Substitutions in a nanobody directed at a Helicobacter Bro-N protein

The target was a Bro-N domain-containing protein from Helicobacter.

Target sequence, possibly a single domain: MQLQVFNHKDLGQVRVIGDNENPLFCLRDICEVLEIGNVSDVKNAINREFEGGVDLIYPIQDSLGRTQQATFITEPQLYFVLMRSDKPKAKPFRQWVVNEVLPSC

Starting nanobody, numbered sequentially along the chain: QVQLVESGGGLVQAGGSLRLSCGASGTISDFLMIGWYRQASGKQRELVASILPFDRTHYADSVKGRFTISRDNAKNTVYLQMNSLKPEDTAVYYCKALEKRDGEFYSYWGQGTQVTVSS

Folding the sequences together gives this model.
């Protein structure tokens, strides 16, 4: 799978792997857009709702070029996160993903 | 209080096809997500296919190209067309719906239907 990086001037960056039919989204990037500090709480919410949970870990690089493991989530899990969020950026982020990010995968 | 009822399971030879149906007491177009999970004996329940917002669909890697999820809003029914069945597809198949109502999430599960694929 090849990593793709999508940038939005107002929302920020989202890293995506996979393809249009089965995209995987970097959970940390989603939490950054939504200004959610506790990624573990989001993981727990996903695990309660989605049997089998959140299991996909891929290497990414930090700002110092060191490899770190990152959690990626599926499209159903992404919509669950965005729809449960009361953050103002949740709706424009979802629209950006559907209208621009997903068609470009 | 939504009820989901699965049907269409049974015994089929490898390479064969089955079509599962999930009838809903609620209006299926109002659900945030609706789809199918399966659980093989001794394994965790897994998401197989779902209908997502914006007419998007999702499939587990193990079923891509073989299974197709669809809906008929007039009949209030979601279907899973399963082609090129393998013994590994043997499981109880459950319909699940996720509803967001008044800021809260509600999950509804069907009772399940057995699919057995003979080698």
């Amino acid at each position: 799978m090849q990593l793709q990086v999508f940038n939005h001037k107002d929302l920020g960056q989202v890293r995506v792997i996979g393809d249009n039919e089965n995209p995987l989204f970097c959970l940390r990037d989603i939490c950054e857009v939504l200004e959610i500090g506790n990624v573990s709480d989001v993981k727990n919410a996903i695990n309660r709702e989605f049997e089998g949970g959140v299991d996909l870990i891929y290497p990414i690089q930090d700002s110092l070029g060191r490899t770190q493991q990152a959690t990626f989530i599926t499209e159903p899990q992404l919509y669950f996160v965005l729809m449960r969020s009361d953050k103002p950026k949740a709706k424009p982020f979802r629209q950006w993903v559907v209208n621009e990010v997903l068609p470009s995968c | 209080q939504v009820q989901l009822v699965e049907s269409g399971g049974g015994l089929v030879q490898a390479g064969g096809s089955l079509r599962l149906s999930c009838g809903a007491s609620g209006t299926i177009s109002d659900f945030l997500m609706i789809g199918w999970y399966r659980q093989a004996s001794g394994k965790q329940r897994e998401l197989v296919a779902s209908i997502l917002p914006f007419d998007r669909t999702h499939y587990a890697d193990s079923v891509k190209g073989r299974f197709t999820i669809s809906r008929d809003n007039a009949k209030n029914t979601v279907y899973l067309q399963m082609n090129s069945l393998k013994p590994e597809d043997t499981a109880v198949y459950y319909c699940k719906a996720l509803e967001k109502r008044d800021g809260e999430f509600y999950s509804y599960w069907g009772q399940g239907t057995q699919v057995t694929v003979s080698s």

Nothing was measured experimentally, and all structures and outcomes described here are computed predictions.

Trial 1 introduced S50G+F54E+F105T+S107N into the starting nanobody, the first parent sequence, and ranked far worse. In the parent, F54 in CDR2 lay against target R94 and V98, while in CDR3 F105 covered target F80, M83 and R84 and S107 hydrogen-bonded to target E49. Binder S50 only grazed target P76. The variant could not be placed reliably on the target. Replacing two aromatic rings with polar groups probably cost hydrophobic contact, although no single substitution could be blamed.

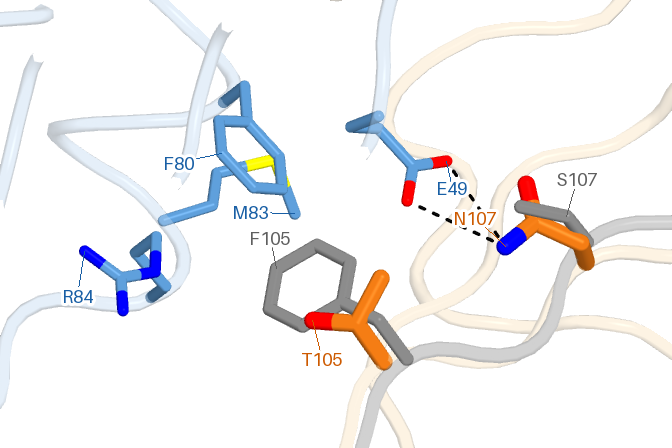
F105T and S107N beside target E49, F80, M83 and R84, with old side chains in gray, new ones in orange and target residues in blue. The close-ups each come from a single predicted structure, whose polar contacts are dashed; the description keeps to bonds found in a majority of the models.

In trial 2, M33K+Y59N was expected to give a far weaker binder. M33 in CDR1 had rested among target F50, P76, Y79 and F80, whereas binder Y59 scarcely reached target N22. No dependable complex was predicted. The likelier cause was the lysine, whose charge would be costly to bury among aromatic rings and a proline.

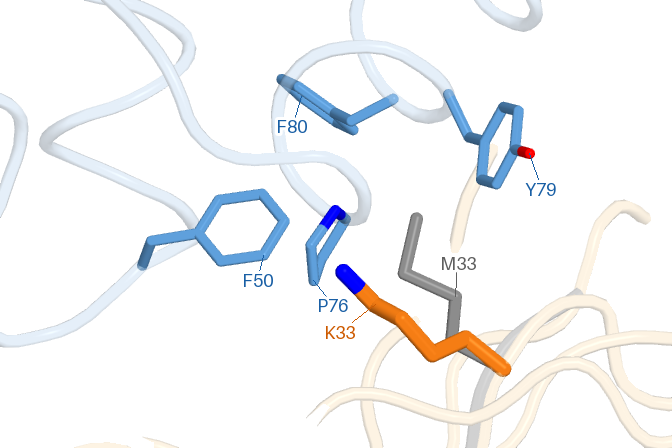
M33K overlaid on the parent pose, with target F50, P76, Y79 and F80.

S50M+R56I, tested in trial 3, ranked far worse. R56 in CDR2 had formed a salt bridge with target E75, hydrogen-bonded to target N20, including its backbone, and leaned against target L102. An isoleucine side chain can supply none of these polar interactions, which may explain why no clear binding mode emerged. The larger methionine at binder position 50, near target P76, could also have contributed.

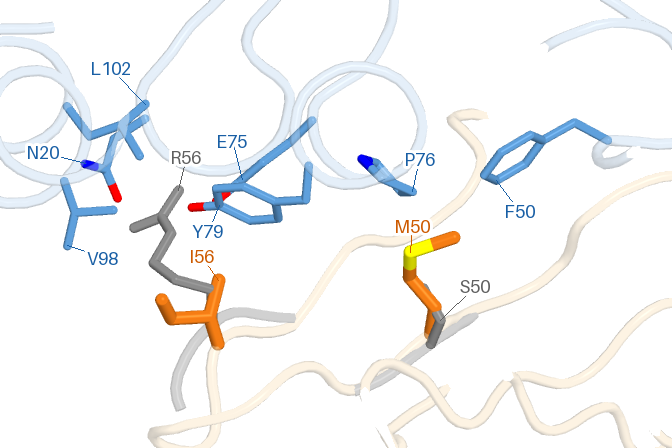
R56I and S50M overlaid on the parent pose, with target residues including N20, E75, P76 and L102.

Trial 4 combined S50N+P53G+L98H+F105L and ranked far below the parent sequence. Binder L105 kept the phenylalanine's partners, N50 stayed marginal, and H98 added a hydrogen bond to target E49 and contact with target M83. However, binder K96 and S107 lost their hydrogen bonds to E49, and G53 gave up most of the proline's contact with target Y79. A more flexible CDR2 and disturbed bonding around E49 may have outweighed the gains.

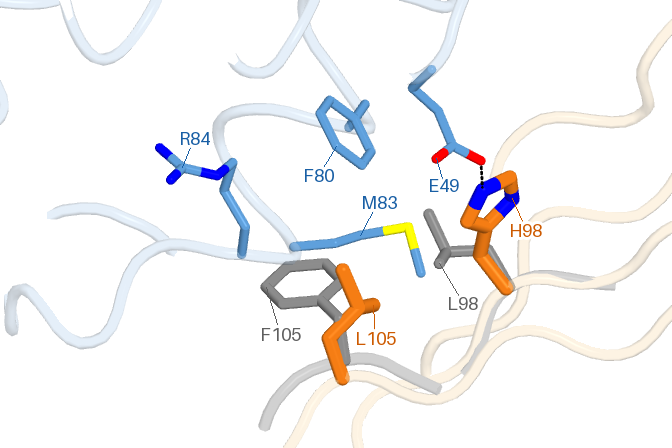
F105L and L98H with target E49, F80, M83 and R84, the parent overlaid on the variant pose.

With L32I+S107M in trial 5, the nanobody was expected to be a much weaker binder. Its L32 had contacted target M83, and its S107 had donated a hydrogen bond to target E49. The variant had no reliable placement. Methionine lacks the serine hydroxyl and isoleucine branches closer to the backbone than leucine, but these modest contacts did not readily explain so large a decline.

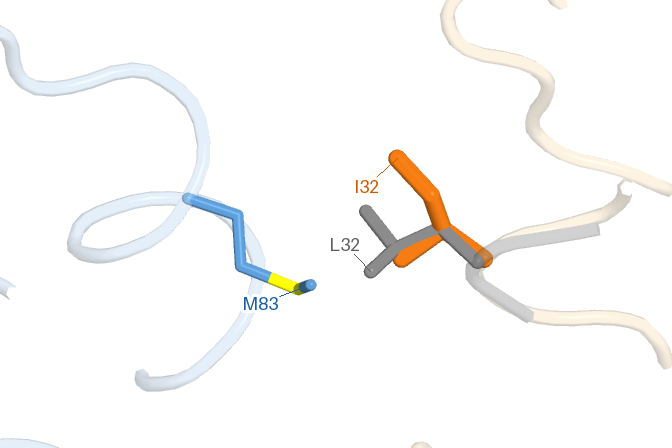
L32I beside target M83.

Trial 6, H58Y+S107T, ranked better. In CDR2, H58 had touched target T74 and P76, and the tyrosine settled against P76, a pairing that suits an aromatic ring. Binder T107 retained the hydroxyl and its hydrogen bond to target E49. Elsewhere, binder L98 gained contact with target F80, while binder M33 lost target F50. Either substitution could have supplied the benefit, and both entered the parent sequence.

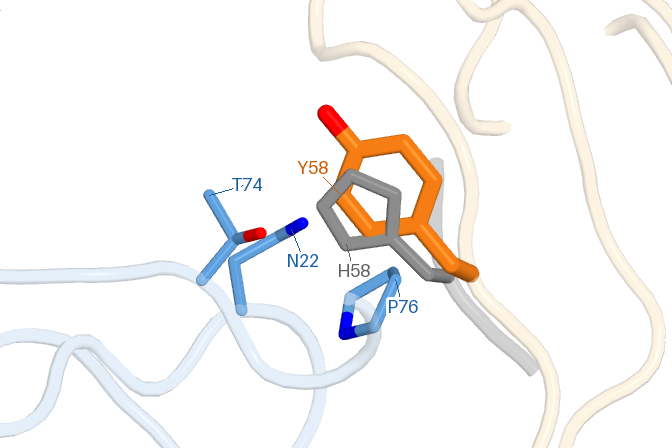
H58Y with target N22, T74 and P76.

In trial 7, L32I+R56G ranked far worse than this new parent. Glycine removed the entire side chain that had linked the binder to target N20, E75 and L102, and the predicted complex became unreliable. The result agreed with trial 3 in suggesting a need for R56. However, L32I, next to target M83, had also been part of the decline in trial 5 and could not be excluded.

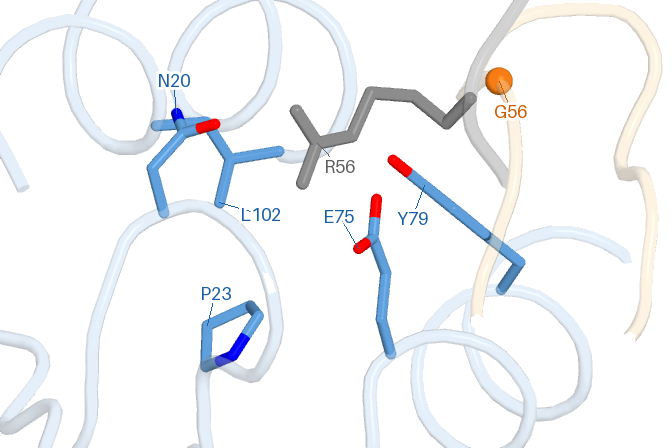
R56G overlaid on the parent pose, with target N20, P23, E75, Y79 and L102.

Trial 8 made M33I+F105I, which was expected to yield a stronger binder. Binder M33 had contacted target P76 and F80, whereas I33 lay against target Y79. Binder I105 preserved the contacts with target F80, M83 and R84. In addition, framework L47 reached target F50, and binder L98 and K100 closed on target M83, although binder P53 and F54 each lost some contact. The compact hydrophobic side chains may have let neighbouring residues approach more closely. Both substitutions were carried forward.

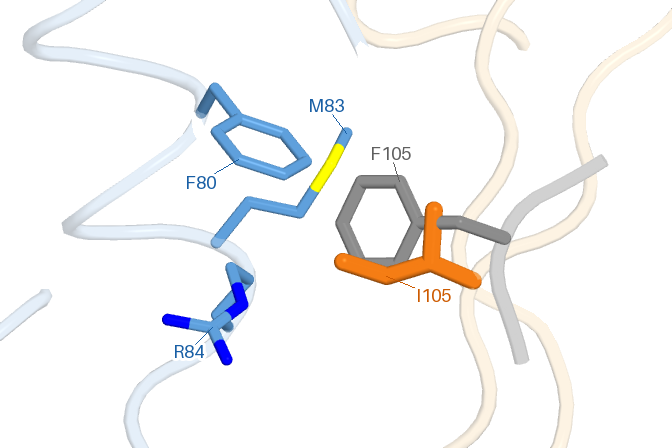
F105I with target F80, M83 and R84.

F54D+I105D, in trial 9, ranked far worse. It put carboxylates where the binder had presented nonpolar surface to target R94 and V98 and to target F80, M83 and R84, and no credible complex resulted. Although each site includes an arginine, any charge attraction apparently failed to repay the loss of hydrophobic contact. Trial 1 had likewise made both positions polar.

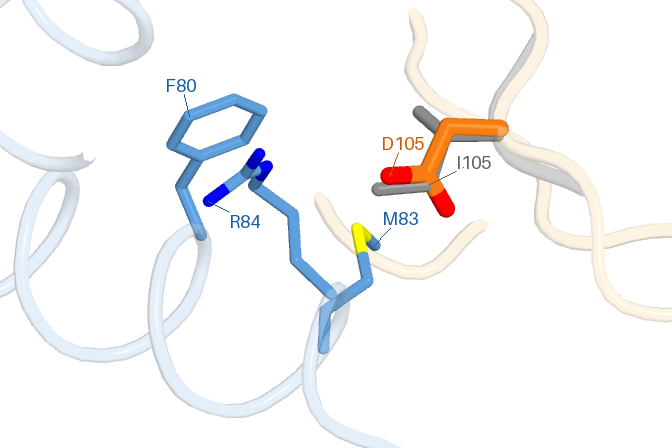
I105D overlaid on the parent pose, with target F80, M83 and R84.

Trial 10 tested R101A+I105F, and a much weaker binder was expected. The restored F105 touched target M83 and R84 but missed F80, and binder L98 and K100 no longer pressed against M83, despite added contacts in CDR1 and CDR2. Binder position 101 had no lasting contact before or after. Isoleucine therefore seemed to fit position 105 better in this background, though R101A might have altered the loop indirectly.

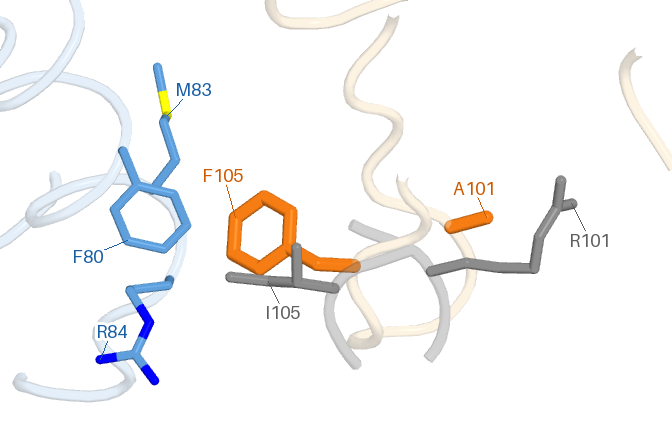
I105F and R101A with target F80, M83 and R84.

In trial 11, L98V+T107K ranked worse. Binder K107 replaced the hydrogen bond to target E49 with a salt bridge, and binder K100 gained another with target D86. Yet the shorter V98 kept only target M83, giving up E49 and F80, and binder I105 also lost F80. The new charge pairs apparently did not compensate for the reduced packing.

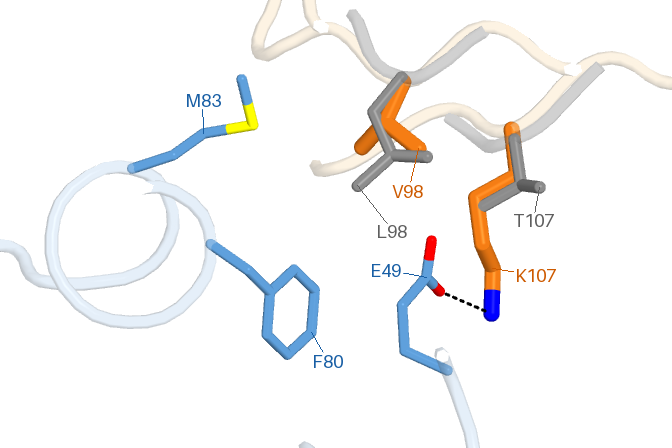
L98V and T107K with target E49, F80 and M83.

L32Y+L98Y, in trial 12, ranked about level with the parent sequence. Binder Y98 retained the leucine's partners and hydrogen-bonded to target E49, while binder T107 lost its own bond to that residue. Binder Y32 largely withdrew from target M83 as the adjacent F31 engaged target M83 and R94. Binder F54 and I105 lost target R94 and F80, respectively. Gains and losses appeared to cancel, and the parent was retained.

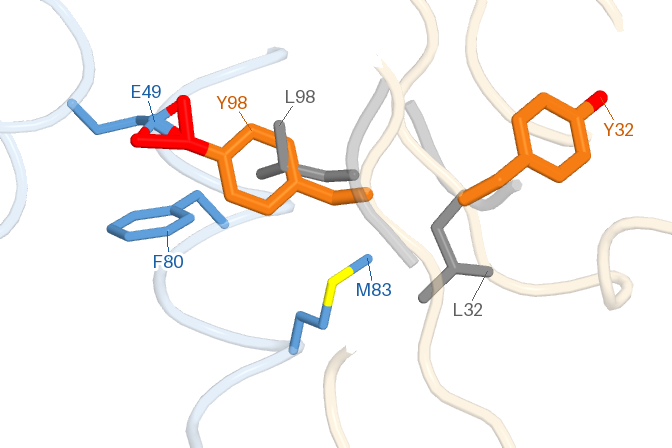
L98Y and L32Y with target E49, F80 and M83.

Trial 13 introduced I33V+L52F+F54P+L98Y and ranked far worse. Binder L52 had fitted against target E75, P76 and Y79, with binder I33 also meeting Y79, but the variant could not be positioned with any certainty. As Y98 had been tolerated in trial 12, suspicion fell on the other substitutions. Valine shortened position 33, phenylalanine may have crowded position 52, and proline removed the aromatic ring facing target R94 and V98 while constraining the backbone.

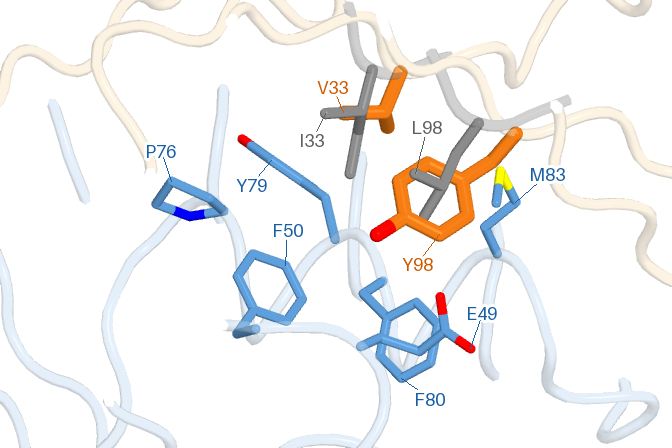
L98Y and I33V with target E49, F50, P76, Y79, F80 and M83.

For Y58L+I105Y in trial 14, the expectation was a far weaker binder. The parent's Y58 had lain across target T74 and P76, and its I105 against target F80, M83 and R84. No trustworthy arrangement was obtained for the variant. Losing the ring at position 58, or adding a bulky, hydroxyl-bearing one at 105, could have spoiled the fit.

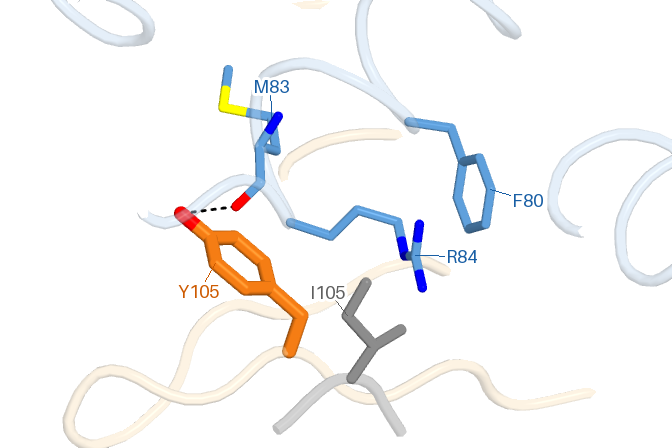
I105Y with target F80, M83 and R84.

Trial 15, L98V+I105H, ranked far worse. Binder V98 again kept only target M83, and H105 contacted target M83 and R84, so neither position now reached target F80. Together with trial 11, this suggested that valine was too short for position 98. The more polar histidine may also have been a poor partner for the largely nonpolar patch.

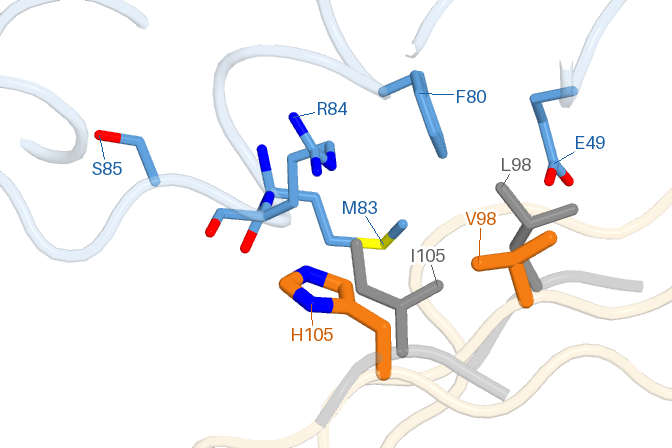
I105H and L98V with target E49, F80, M83, R84 and S85.

In trial 16, P53R+T107N was expected to produce a much weaker binder. Binder P53 had rested on target Y79 and T107 had hydrogen-bonded to target E49, but the variant's placement was too uncertain to assign contacts. As in trial 4, removing the proline may have cost CDR2 both its shape and a ring contact. Asparagine can donate a hydrogen bond, although with a different geometry from threonine.

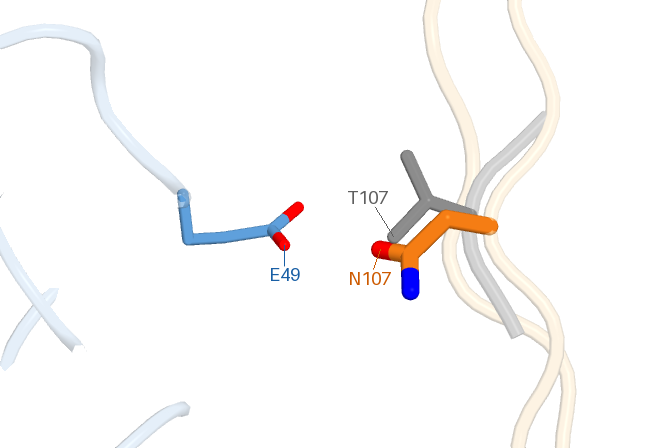
T107N overlaid on the parent pose, with target E49.

Trial 17 combined L32F+F54Y+T57K+Y59Q and ranked better. Binder Y54 kept an aromatic ring against target R94 and V98 and added a hydrogen bond to R94. F32 in CDR1 only brushed target M83, but the adjacent F31 engaged target Y79, L82 and M83, resembling the change seen with an aromatic residue at position 32 in trial 12. Binder K57 remained peripheral near target E21 and E75, as did Q59 near target N22. The gain came even though binder I105 lost target F80 and T107 lost its hydrogen bond to target E49. All four substitutions joined the parent sequence, with their separate contributions unresolved.

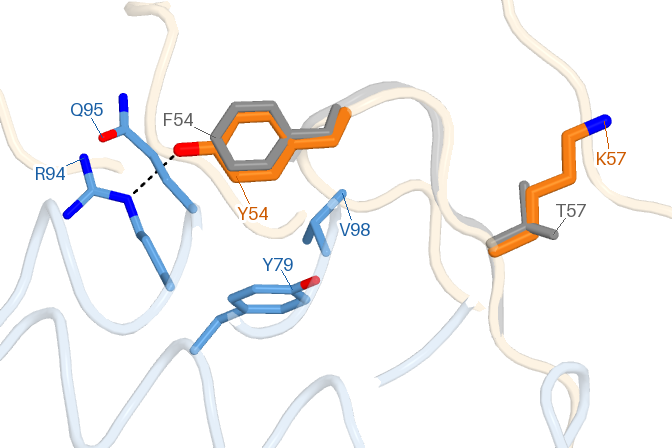
F54Y and T57K with target Y79, R94, Q95 and V98.

S50I+E99W, in trial 18, ranked far worse than that parent. Binder S50 and E99 had only skimmed target P76 and M83, respectively, and neither replacement made a persistent contact. The nanobody nevertheless shifted on the target, and its F31 lost target Y79, L82 and M83. The added bulk may have acted indirectly by displacing the binding loops.

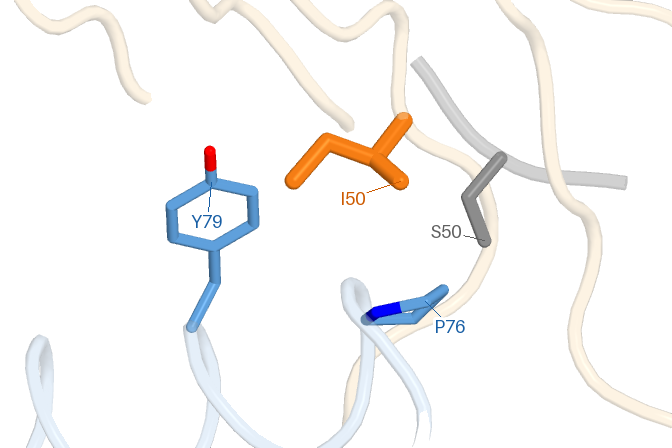
S50I with target P76 and Y79.

Trial 19 tested I33Y+E99M, which was expected to be a weaker binder. In the parent, I33 by now contacted target P76, Y79, F80 and M83, whereas Y33 met target F50 and P76. Binder M99 found no stable partner. Binder F32 gained target M83 and T107 recovered its bond to target E49, but F31 again lost target Y79, L82 and M83. Tyrosine was perhaps too large to let CDR1 stay seated against this helix, and neither substitution was kept.

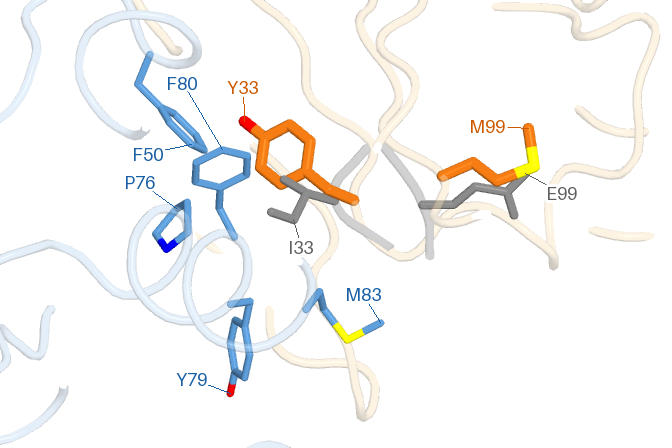
I33Y and E99M with target F50, P76, Y79, F80 and M83.

The best design overall was that of trial 17, carrying L32F+M33I+F54Y+T57K+H58Y+Y59Q+F105I+S107T. It ranked far better than the starting nanobody, and its interface was predicted with confidence.

Final sequence: QVQLVESGGGLVQAGGSLRLSCGASGTISDFFIIGWYRQASGKQRELVASILPYDRKYQADSVKGRFTISRDNAKNTVYLQMNSLKPEDTAVYYCKALEKRDGEIYTYWGQGTQVTVSS

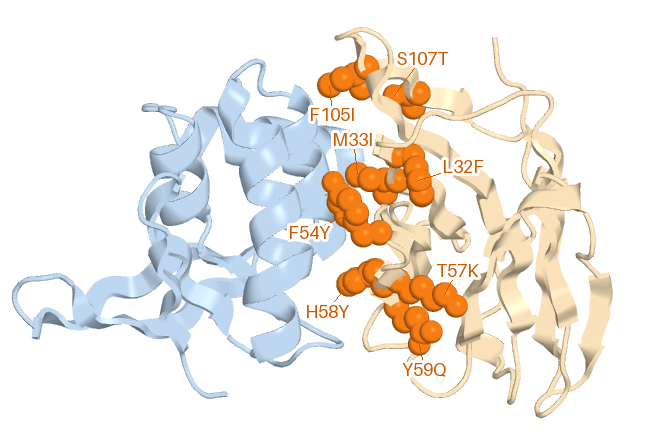
The final complex, with the target in pale blue, the binder in pale orange and side chains that differ from the start as orange spheres.

Taken together, the predictions favored hydrophobic coverage of the target helix bearing P76, Y79, F80, L82 and M83. The binder supplied this through F31, I33, L47, L52, P53, Y58, L98 and I105. The best-ranked design had compact isoleucines at positions 33 and 105, an aromatic ring at 58 and a side chain longer than valine at 98. Aromatic residues at 32 coincided with engagement of F31. At binder position 54, the predictions favored an aromatic ring against target R94 and V98, with tyrosine also offering a hydrogen bond.

Around this core, the favored design matched acidic target residues with basic binder side chains: R56 with E75, K96 with E49, R45 with E51 and K100 with D86. The hydrogen bond from binder position 107 appeared dispensable. The predictions disfavored variants that placed charged or small polar residues at binder positions 33, 54 or 105, removed R56 or P53, shortened L98, replaced S50, or exchanged I33 or I105 for an aromatic residue. Because every trial changed several residues at once, these preferences remain inferences from combinations.